# Designing a minibinder against Luteitalea ParB

The target is the chromosome partitioning protein ParB from an unclassified Luteitalea, and the sequence used may represent just one domain.

Target sequence: MKTALRCLVVAALVCPSPSMAQVPGETFDALVAKVVDGDTIDVRRAGGHATIRIRLDGIDTPERGEPFSSAATRFTRAESFGRTVRVRGTDVDRYGRLVARVTREGADLSVSLVRAGLACVYRKYSRDPLLLRAEAEARSAARGLWGTTPQPRCVEQAR

The site is built mostly from helices and loops. It includes the target's nonpolar Phe68, Ala71, Phe75, Ala78 and Leu118, the basic Arg74, Arg77, Arg115 and Arg143, and the acidic Glu79 and Glu137. The binder, 85 residues long, meets this surface mainly through its first and third helices.

Starting binder sequence: MSEEDRLLVSSFRALIALQRALAEDPKDLKKAESELKKFQKYVKKFSKSISSSSSSSEDSSEDEKIAKMFAKVLKKAEKKLKKLK

Folding the sequences together gives this model.
Amino acid sequence: MKTALRCLVVAALVCPSPSMAQVPGETFDALVAKVVDGDTIDVRRAGGHATIRIRLDGIDTPERGEPFSSAATRFTRAESFGRTVRVRGTDVDRYGRLVARVTREGADLSVSLVRAGLACVYRKYSRDPLLLRAEAEARSAARGLWGTTPQPRCVEQAR
Amino acid sequence: MSEEDRLLVSSFRALIALQRALAEDPKDLKKAESELKKFQKYVKKFSKSISSSSSSSEDSSEDEKIAKMFAKVLKKAEKKLKKLK
Repeated sequence: MKTALRCLVVAALVCPSPSMAQVPGETFDALVAKVVDGDTIDVRRAGGHATIRIRLDGIDTPERGEPFSSAATRFTRAESFGRTVRVRGTDVDRYGRLVARVTREGADLSVSLVRAGLACVYRKYSRDPLLLRAEAEARSAARGLWGTTPQPRCVEQAR
Repeated sequence: MSEEDRLLVSSFRALIALQRALAEDPKDLKKAESELKKFQKYVKKFSKSISSSSSSSEDSSEDEKIAKMFAKVLKKAEKKLKKLK
């Protein structure tokens, strides 16, 4: 388990008790208040005033300037902005972001991005069969990133 | 959510539905033809929207690549459906 330092790194703001927001593995509902890019969103919990920055677990969207970067951001925005989502935290990264799976109406946002060909599976740290199947489908169908030449940059970076 | 974002997402959803129809049950030609028509409509709308806004942004360059990808996969789907008939 990570130290209380994760709480301090995440919170320039009011820090809730460690049992509520700071522990990986916790599931909560939150409003998506901002989409930063394709794999990064800001949320607010019900009854809370703190913004929590979420890094979508298991995937990489293209970096700014790479093909489909804007498309990935727009996709994430259309699916999540202004909506209540269910967040399941898995870790806190070195930048203080909550690494999490995010679902809305039964649809996993990481899976949806990968299926569209707008994200790669980060294979170094994820073996989720749903993500791998979605990526295989997108690759076979030449969607998004997989329809470009040369090979998608996020595959190279994930190695 | 902007109308441009809705059009982009709807286009990807229509593409996925078409490609799944062709891959999962190619014998259901009526479903495949229905999904093809939907996707054709979105490709047309998307191409029109990027023509009207293509004059000056990096989003215009990415949208051109997306439109090329949509056109390429649409052409492949049309050929595959024609062979199945």

All structures and binding effects described here are computed predictions, not measurements. Each design is made from, and compared with, the best one so far, called the template. Substitutions always refer to the binder.

## Design 1: L8G

Leu8, in the first helix, rests against the target's Ala71 and Arg74. Replacing it with glycine is predicted to be very harmful. Gly8 makes no lasting contact, and the binder's Phe12 also loses touch with the target's Ala116. Removing the side chain probably leaves a gap in the interface, and glycine may loosen the helix as well.

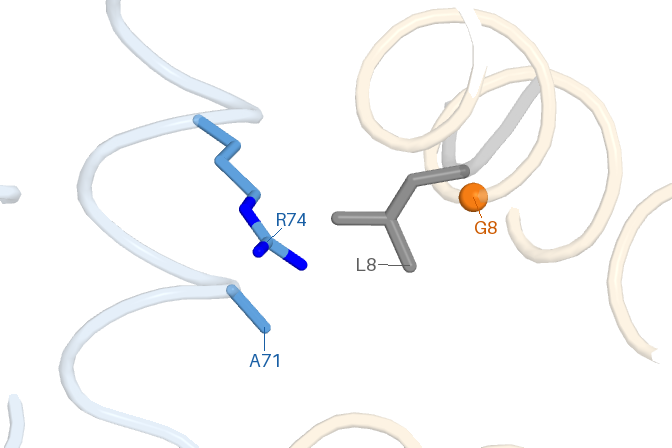
The L8G substitution beside Ala71 and Arg74, with the old side chain in gray, the new one in orange and target residues in blue. These views use one predicted model apiece and draw its polar contacts as dashes; the text goes by what most predictions agree on, which may be fewer bonds.

## Design 2: D5F and D59S

Asp5, in the first helix, forms salt bridges with the target's Arg74 and Arg77, while Asp59, in the third, hydrogen-bonds to the target's Ser70. With phenylalanine and serine in their places, the design ranks far worse, and the binder cannot be placed reliably. Lost charge pairing is a plausible cause, although the two substitutions cannot be separated.

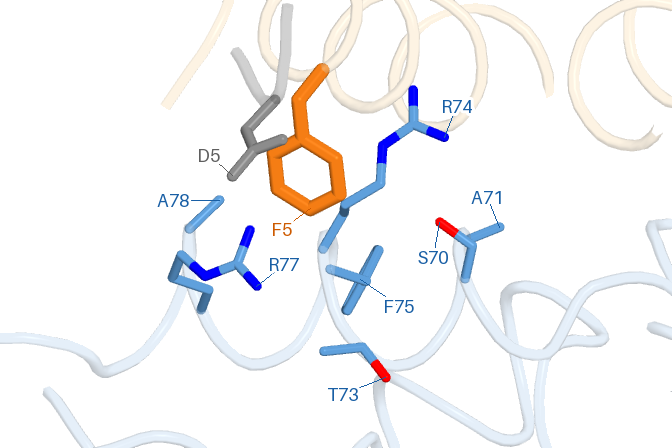
D5F overlaid on the template's pose, near the target's Ser70, Arg74, Arg77 and Ala78.

## Design 3: I66T

Ile66, in the third helix, lies against the target's Phe68. The threonine variant outperforms the template in silico and replaces it. Thr66 still touches Phe68, so a smaller, more polar branched side chain seems sufficient here, but the contacts do not explain the gain.

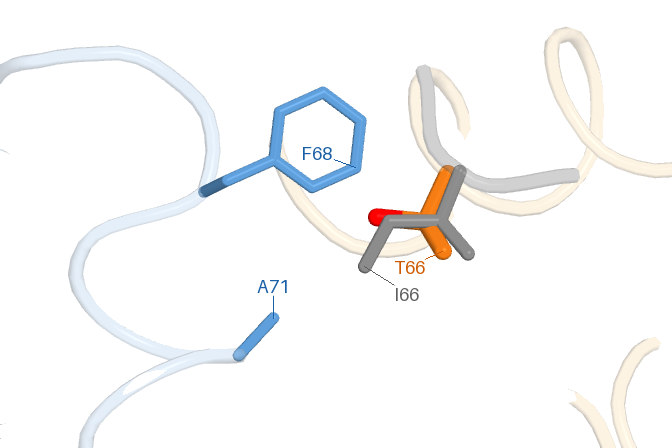
I66T with the target's Phe68 and Ala71.

## Design 4: E4L and M69Q

Glu4, in the first helix, only grazes the target's Arg74, and Met69, in the third, touches the target's Phe68. Changing them to leucine and glutamine is predicted to be beneficial, and both are carried forward.

Leu4 settles against Arg74, whose long side chain offers nonpolar surface as well as charge. Gln69 keeps the Phe68 contact and adds a hydrogen bond to the backbone of the target's Gly144, which methionine cannot donate. Either could account for the gain, which comes even though the binder's Glu62 loses its hold on the target's Phe68 and Ser69.

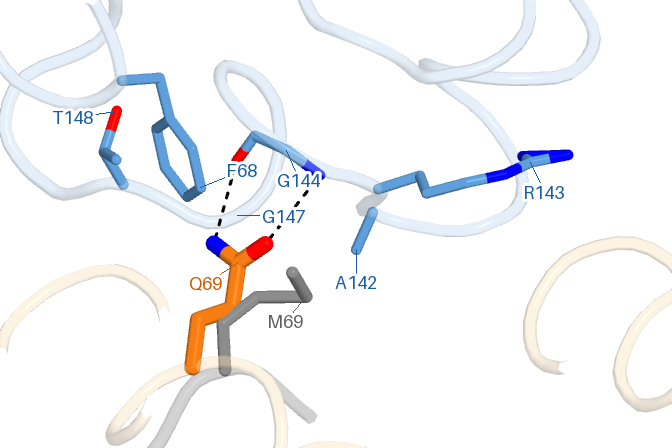
M69Q near the target's Phe68, Arg143 and Gly144.

## Design 5: I16A and Q69A

Ile16, in the first helix, fits against the target's Arg115, Ala116 and Arg143, while Gln69 links Phe68 and Gly144 on the target. When both become alanine, the predicted effect is negative. Ala16 scarcely reaches Arg143, and Ala69 touches Phe68 but loses the hydrogen bond. Either loss, or both, may be responsible.

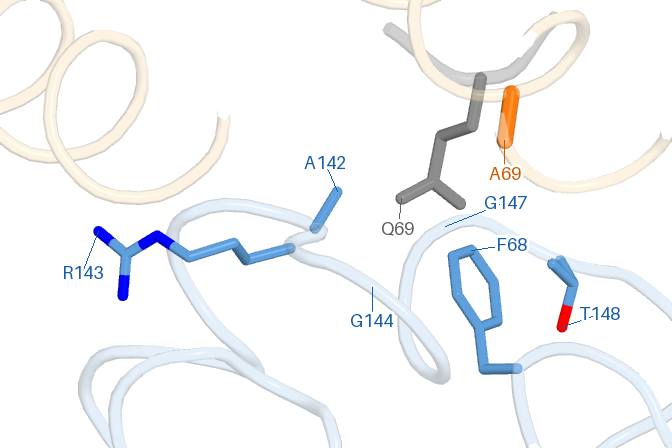
Q69A near the target's Phe68, Arg143 and Gly144.

## Design 6: V9W and E58D

Val9, in the first helix, sits against the target's Phe75 and Ala78, and Glu58, in the third, forms a salt bridge with the target's Arg64. Tryptophan and aspartate at these positions underperform badly in silico.

Trp9 keeps valine's contacts and hydrogen-bonds to the target's Glu79, but the binder's Leu4 slips off Arg74 and its Leu8 off Phe75. The shorter Asp58 loses the salt bridge. The bulky ring may displace its neighbors, though its share of the penalty is uncertain.

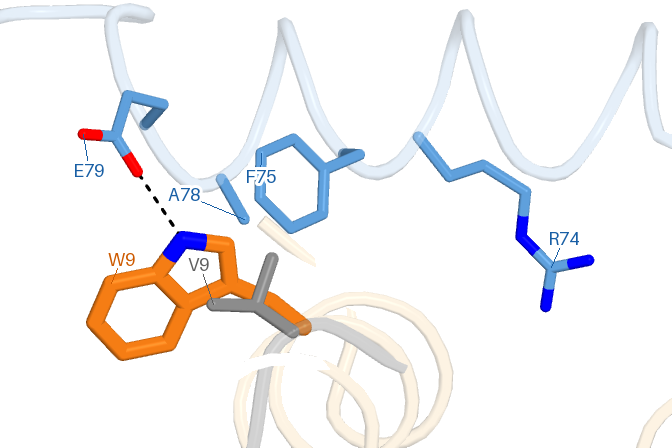
V9W with the target's Arg74, Phe75, Ala78 and Glu79.

## Design 7: D5Y

Asp5 pairs with the target's Arg74 and Arg77 and also touches Ala78. Tyrosine here is predicted to be strongly deleterious, leaving no dependable model of the complex. This substitution stands alone, so the effect belongs to position 5. A large neutral ring is presumably a poor replacement for a compact carboxylate beside the arginines.

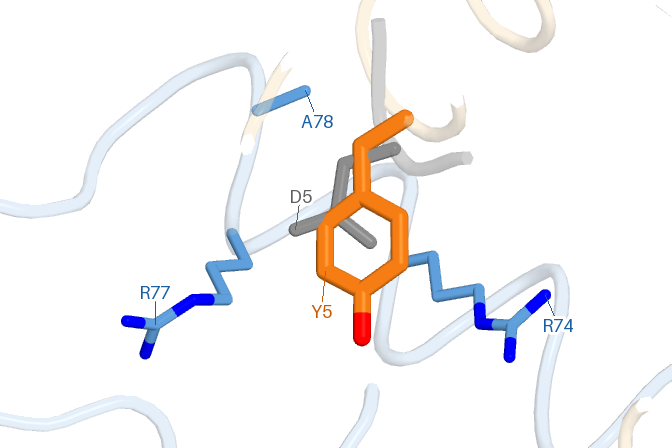
D5Y beside the target's Arg74, Arg77 and Ala78.

## Design 8: Q19W and E62T

Gln19, in the first helix, becomes tryptophan, and Glu62, in the third, becomes threonine. The original residues hydrogen-bond to the target's backbone, at Ala141 and Ser70 respectively. The design ranks much worse, and its position on the target is uncertain. Backbone hydrogen bonds need the right reach and direction, which either replacement might lack.

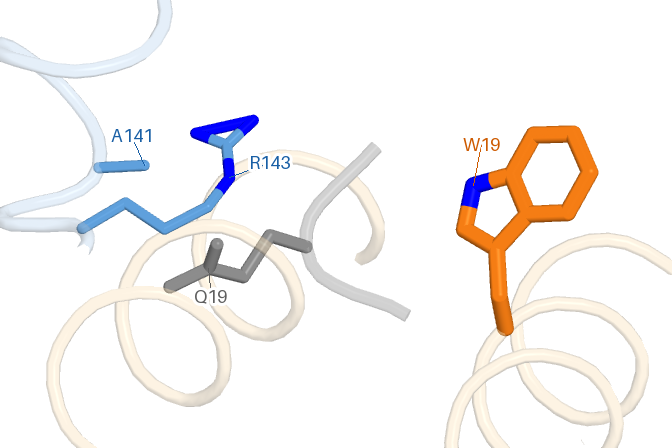
Q19W superimposed on the template's pose, with the target's Ala141 and Arg143.

## Design 9: D5S and R20F

Asp5, the partner of the target's Arg74 and Arg77, becomes serine. Arg20, which pairs with the target's Glu137 but lies near the similarly charged Arg115, becomes phenylalanine. The predicted effect is strongly negative, and no trustworthy binding arrangement emerges. Any relief of repulsion at position 20 is apparently outweighed, perhaps because neither replacement can form a salt bridge.

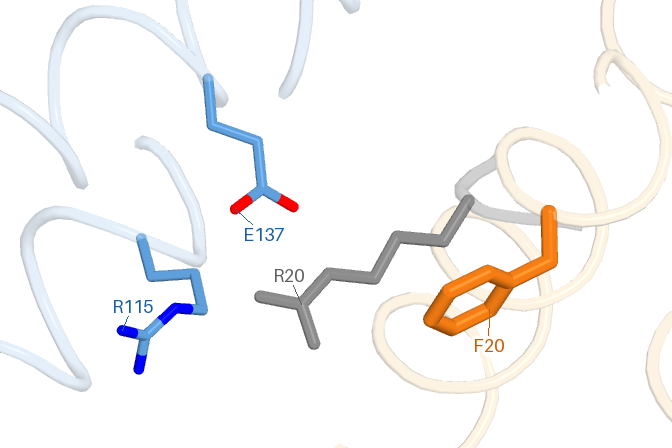
R20F placed in the template's pose, near the target's Arg115 and Glu137.

## Design 10: D5K and D63N

Asp5 and the third helix's Asp63 both pair with the target's Arg74, and Asp5 also reaches Arg77. Changing them to lysine and asparagine is predicted to be highly harmful, with the binder's placement unresolved. The likely reason is electrostatic, as the design withdraws negative charge from the arginines and offers positive charge instead.

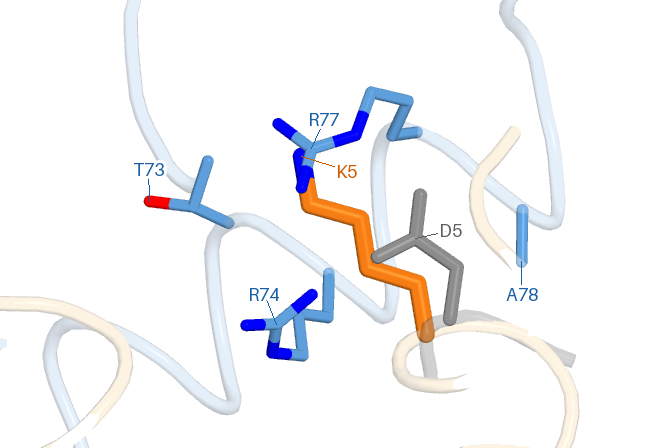
D5K overlaid on the template's pose, beside the target's Arg74, Arg77 and Ala78.

## Design 11: D5E and V9L

Asp5, beside the target's Arg74, Arg77 and Ala78, is lengthened to glutamate, and Val9, on the target's Phe75 and Ala78, to leucine. This design underperforms the template in silico.

Glu5 retains the salt bridges but no longer touches Ala78, while Leu9 keeps valine's contacts and extends to Glu79. Conserving the charge seems to preserve the binding arrangement, but one or both longer side chains may fit less well.

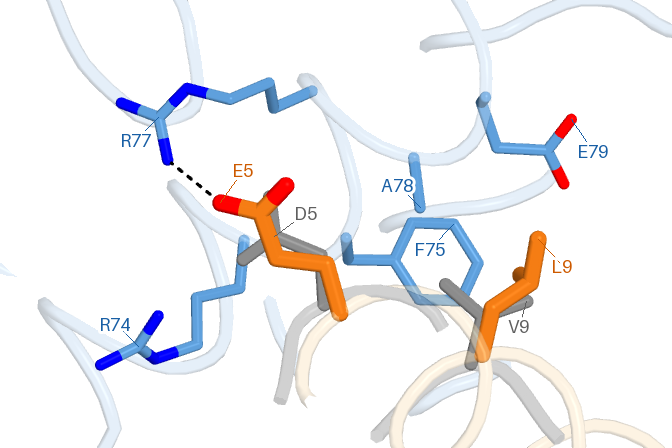
D5E and V9L with the target's Arg74, Phe75, Arg77, Ala78 and Glu79.

## Design 12: L15P and E58L

Leu15, in the first helix, leans on the target's Arg143, and Glu58 pairs with the target's Arg64. Substituting proline and leucine is predicted to be roughly neutral, so the template stays.

Pro15 only brushes Arg143, and Leu58 makes no persistent contact. Such tolerance is surprising, since proline usually disrupts helices. Other contacts shift, with the binder's Phe12 gaining Ala71 and Phe75 on the target, and this may compensate. The Arg64 salt bridge appears dispensable, at least in this combination.

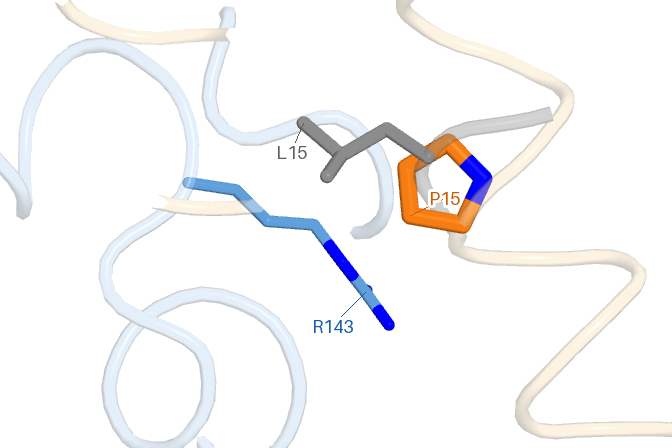
L15P beside the target's Arg143.

## Design 13: L15E

Leu15, against the target's Arg143, now becomes glutamate. The variant ranks far worse and cannot be positioned with confidence, even though an acid might be expected to suit an arginine. The contacts offer no explanation. Since proline was tolerated, the trouble may be the introduced charge more than the missing leucine.

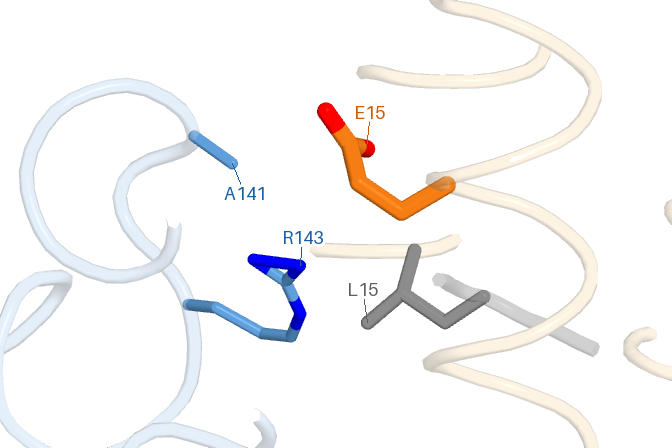
L15E superimposed on the template's pose, with the target's Ala141 and Arg143.

## Design 14: L8V and E62D

Leu8 touches the target's Ala71, Arg74 and Phe75, while Glu62 lies against the target's Ser70 and hydrogen-bonds to its backbone. Shortening them to valine and aspartate is predicted to be helpful, and this design becomes the template.

Val8 keeps all of leucine's contacts, unlike the earlier glycine. Asp62 nestles against Pro67, Phe68 and Ser70 and hydrogen-bonds to the backbone of Phe68, Ser69 and Ser70. Backbone amides at the start of a helix are good partners for a carboxylate, which may explain the gain, although Val8 could also contribute.

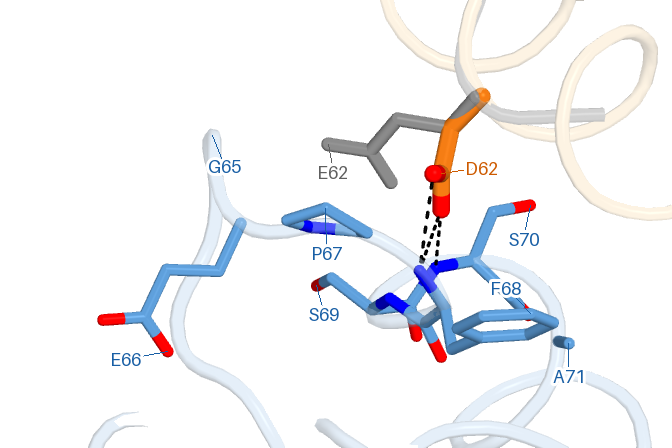
E62D beside the target's Pro67, Phe68, Ser69 and Ser70.

## Design 15: L4N and L15V

Leu4 and Leu15 rest on the target's Arg74 and Arg143, respectively. With asparagine and valine in their places, the design underperforms by a wide margin in silico. Each new residue hardly reaches its arginine, and the binder's Val8 loses the target's Phe75. Weaker packing along the first helix is a possible cause, but design 12 lost similar contacts without penalty, so the explanation is incomplete.

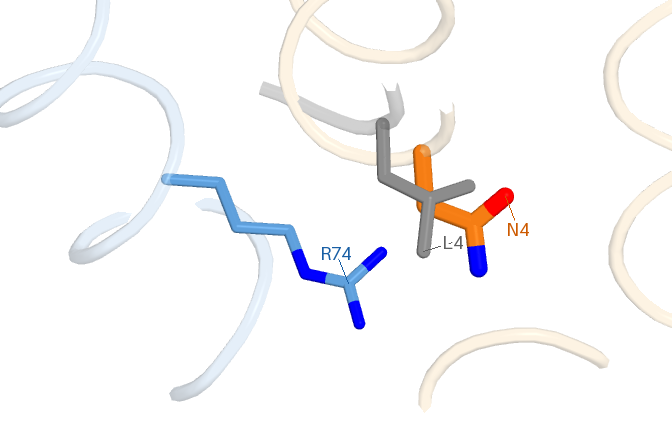
L4N next to the target's Arg74.

## Design 16: D5M and Q69P

Asp5 pairs with the target's Arg74 and Arg77, and Gln69 contacts the target's Phe68 and Gly144. Methionine and proline at these positions are predicted to be severely deleterious, and no convincing complex is found. Methionine lacks the charge, while proline cannot donate the hydrogen bond and may bend the third helix. Either could be enough.

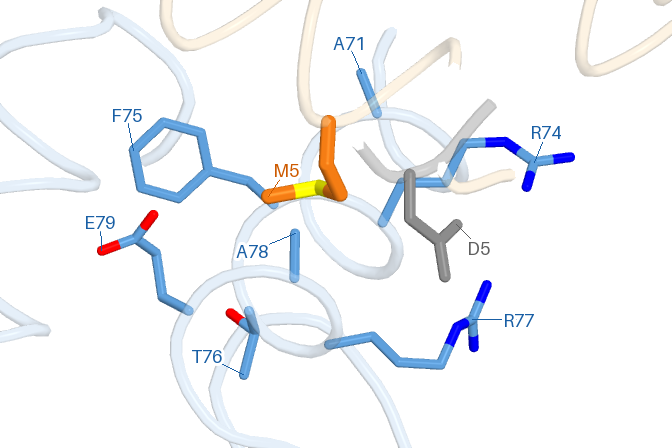
D5M placed in the template's pose, near the target's Arg74, Arg77 and Ala78.

## Design 17: R6W and R20Y

Arg6, in the first helix, makes only glancing contact with the target's Ala78, while Arg20 pairs with the target's Glu137 near Arg115. Exchanging them for tryptophan and tyrosine has a large negative predicted effect, and the binding arrangement becomes unreliable. Loss of the Glu137 salt bridge would fit both this result and design 9, but neither isolates position 20.

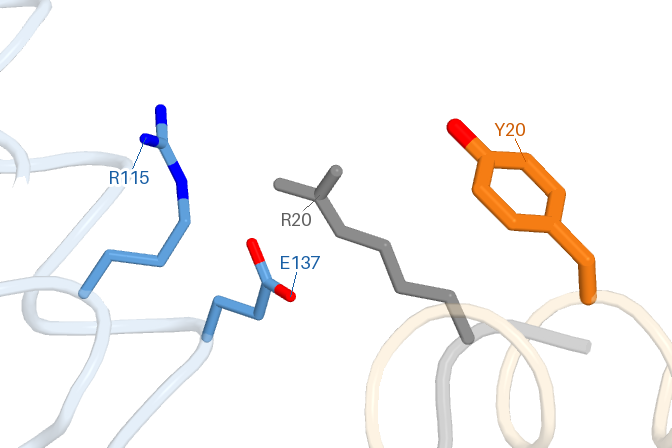
R20Y overlaid on the template's pose, near the target's Arg115 and Glu137.

## What the target wants from a binder

Design 14 is the best overall, carrying E4L, L8V, E62D, I66T and M69Q. It ranks far better than the starting binder, and its interface is predicted with confidence.

Final binder sequence: MSELDRLVVSSFRALIALQRALAEDPKDLKKAESELKKFQKYVKKFSKSISSSSSSSEDSSDDEKTAKQFAKVLKKAEKKLKKLK

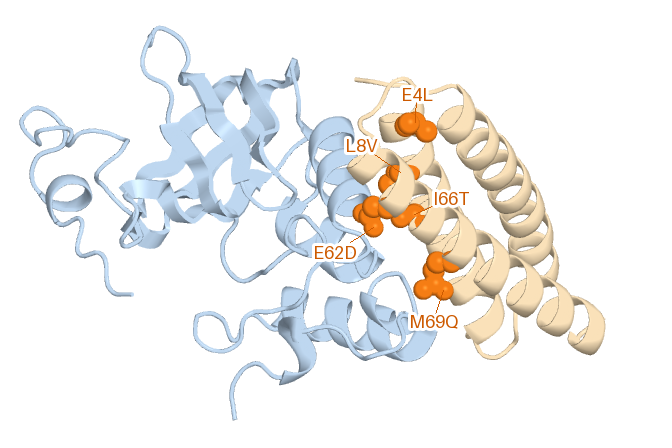
The final complex, with the target in pale blue, the binder in pale orange and the side chains that differ from the start as orange spheres.

The predictions favor acidic residues facing the target's Arg74 and Arg77, above all the binder's Asp5, with Asp63 alongside. Every design lacking an acid at position 5 loses a reliable placement. Around it, they favor modest nonpolar side chains: Leu4 on Arg74, and Val8 and Val9 on the patch formed by Ala71, Phe75 and Ala78. Farther along that helix, the best design keeps Phe12, Leu15 and Ile16 against the target's Ala116, Leu118, Arg115 and Arg143, with Arg13 and Arg20 paired to Glu79 and Glu137.

Elsewhere, the predictions favor polar groups that reach the target's backbone: Gln19 to Ala141, Asp62 to the stretch from Phe68 to Ser70, and Gln69 to Gly144. A small threonine at position 66 suits the target's Phe68.

The clearest things to avoid, by prediction, are glycine at position 8, tyrosine at 5 and glutamate at 15. Larger residues at 9 and aromatic rings at 19 or 20 also appear unfavorable, though those were tested only in combination.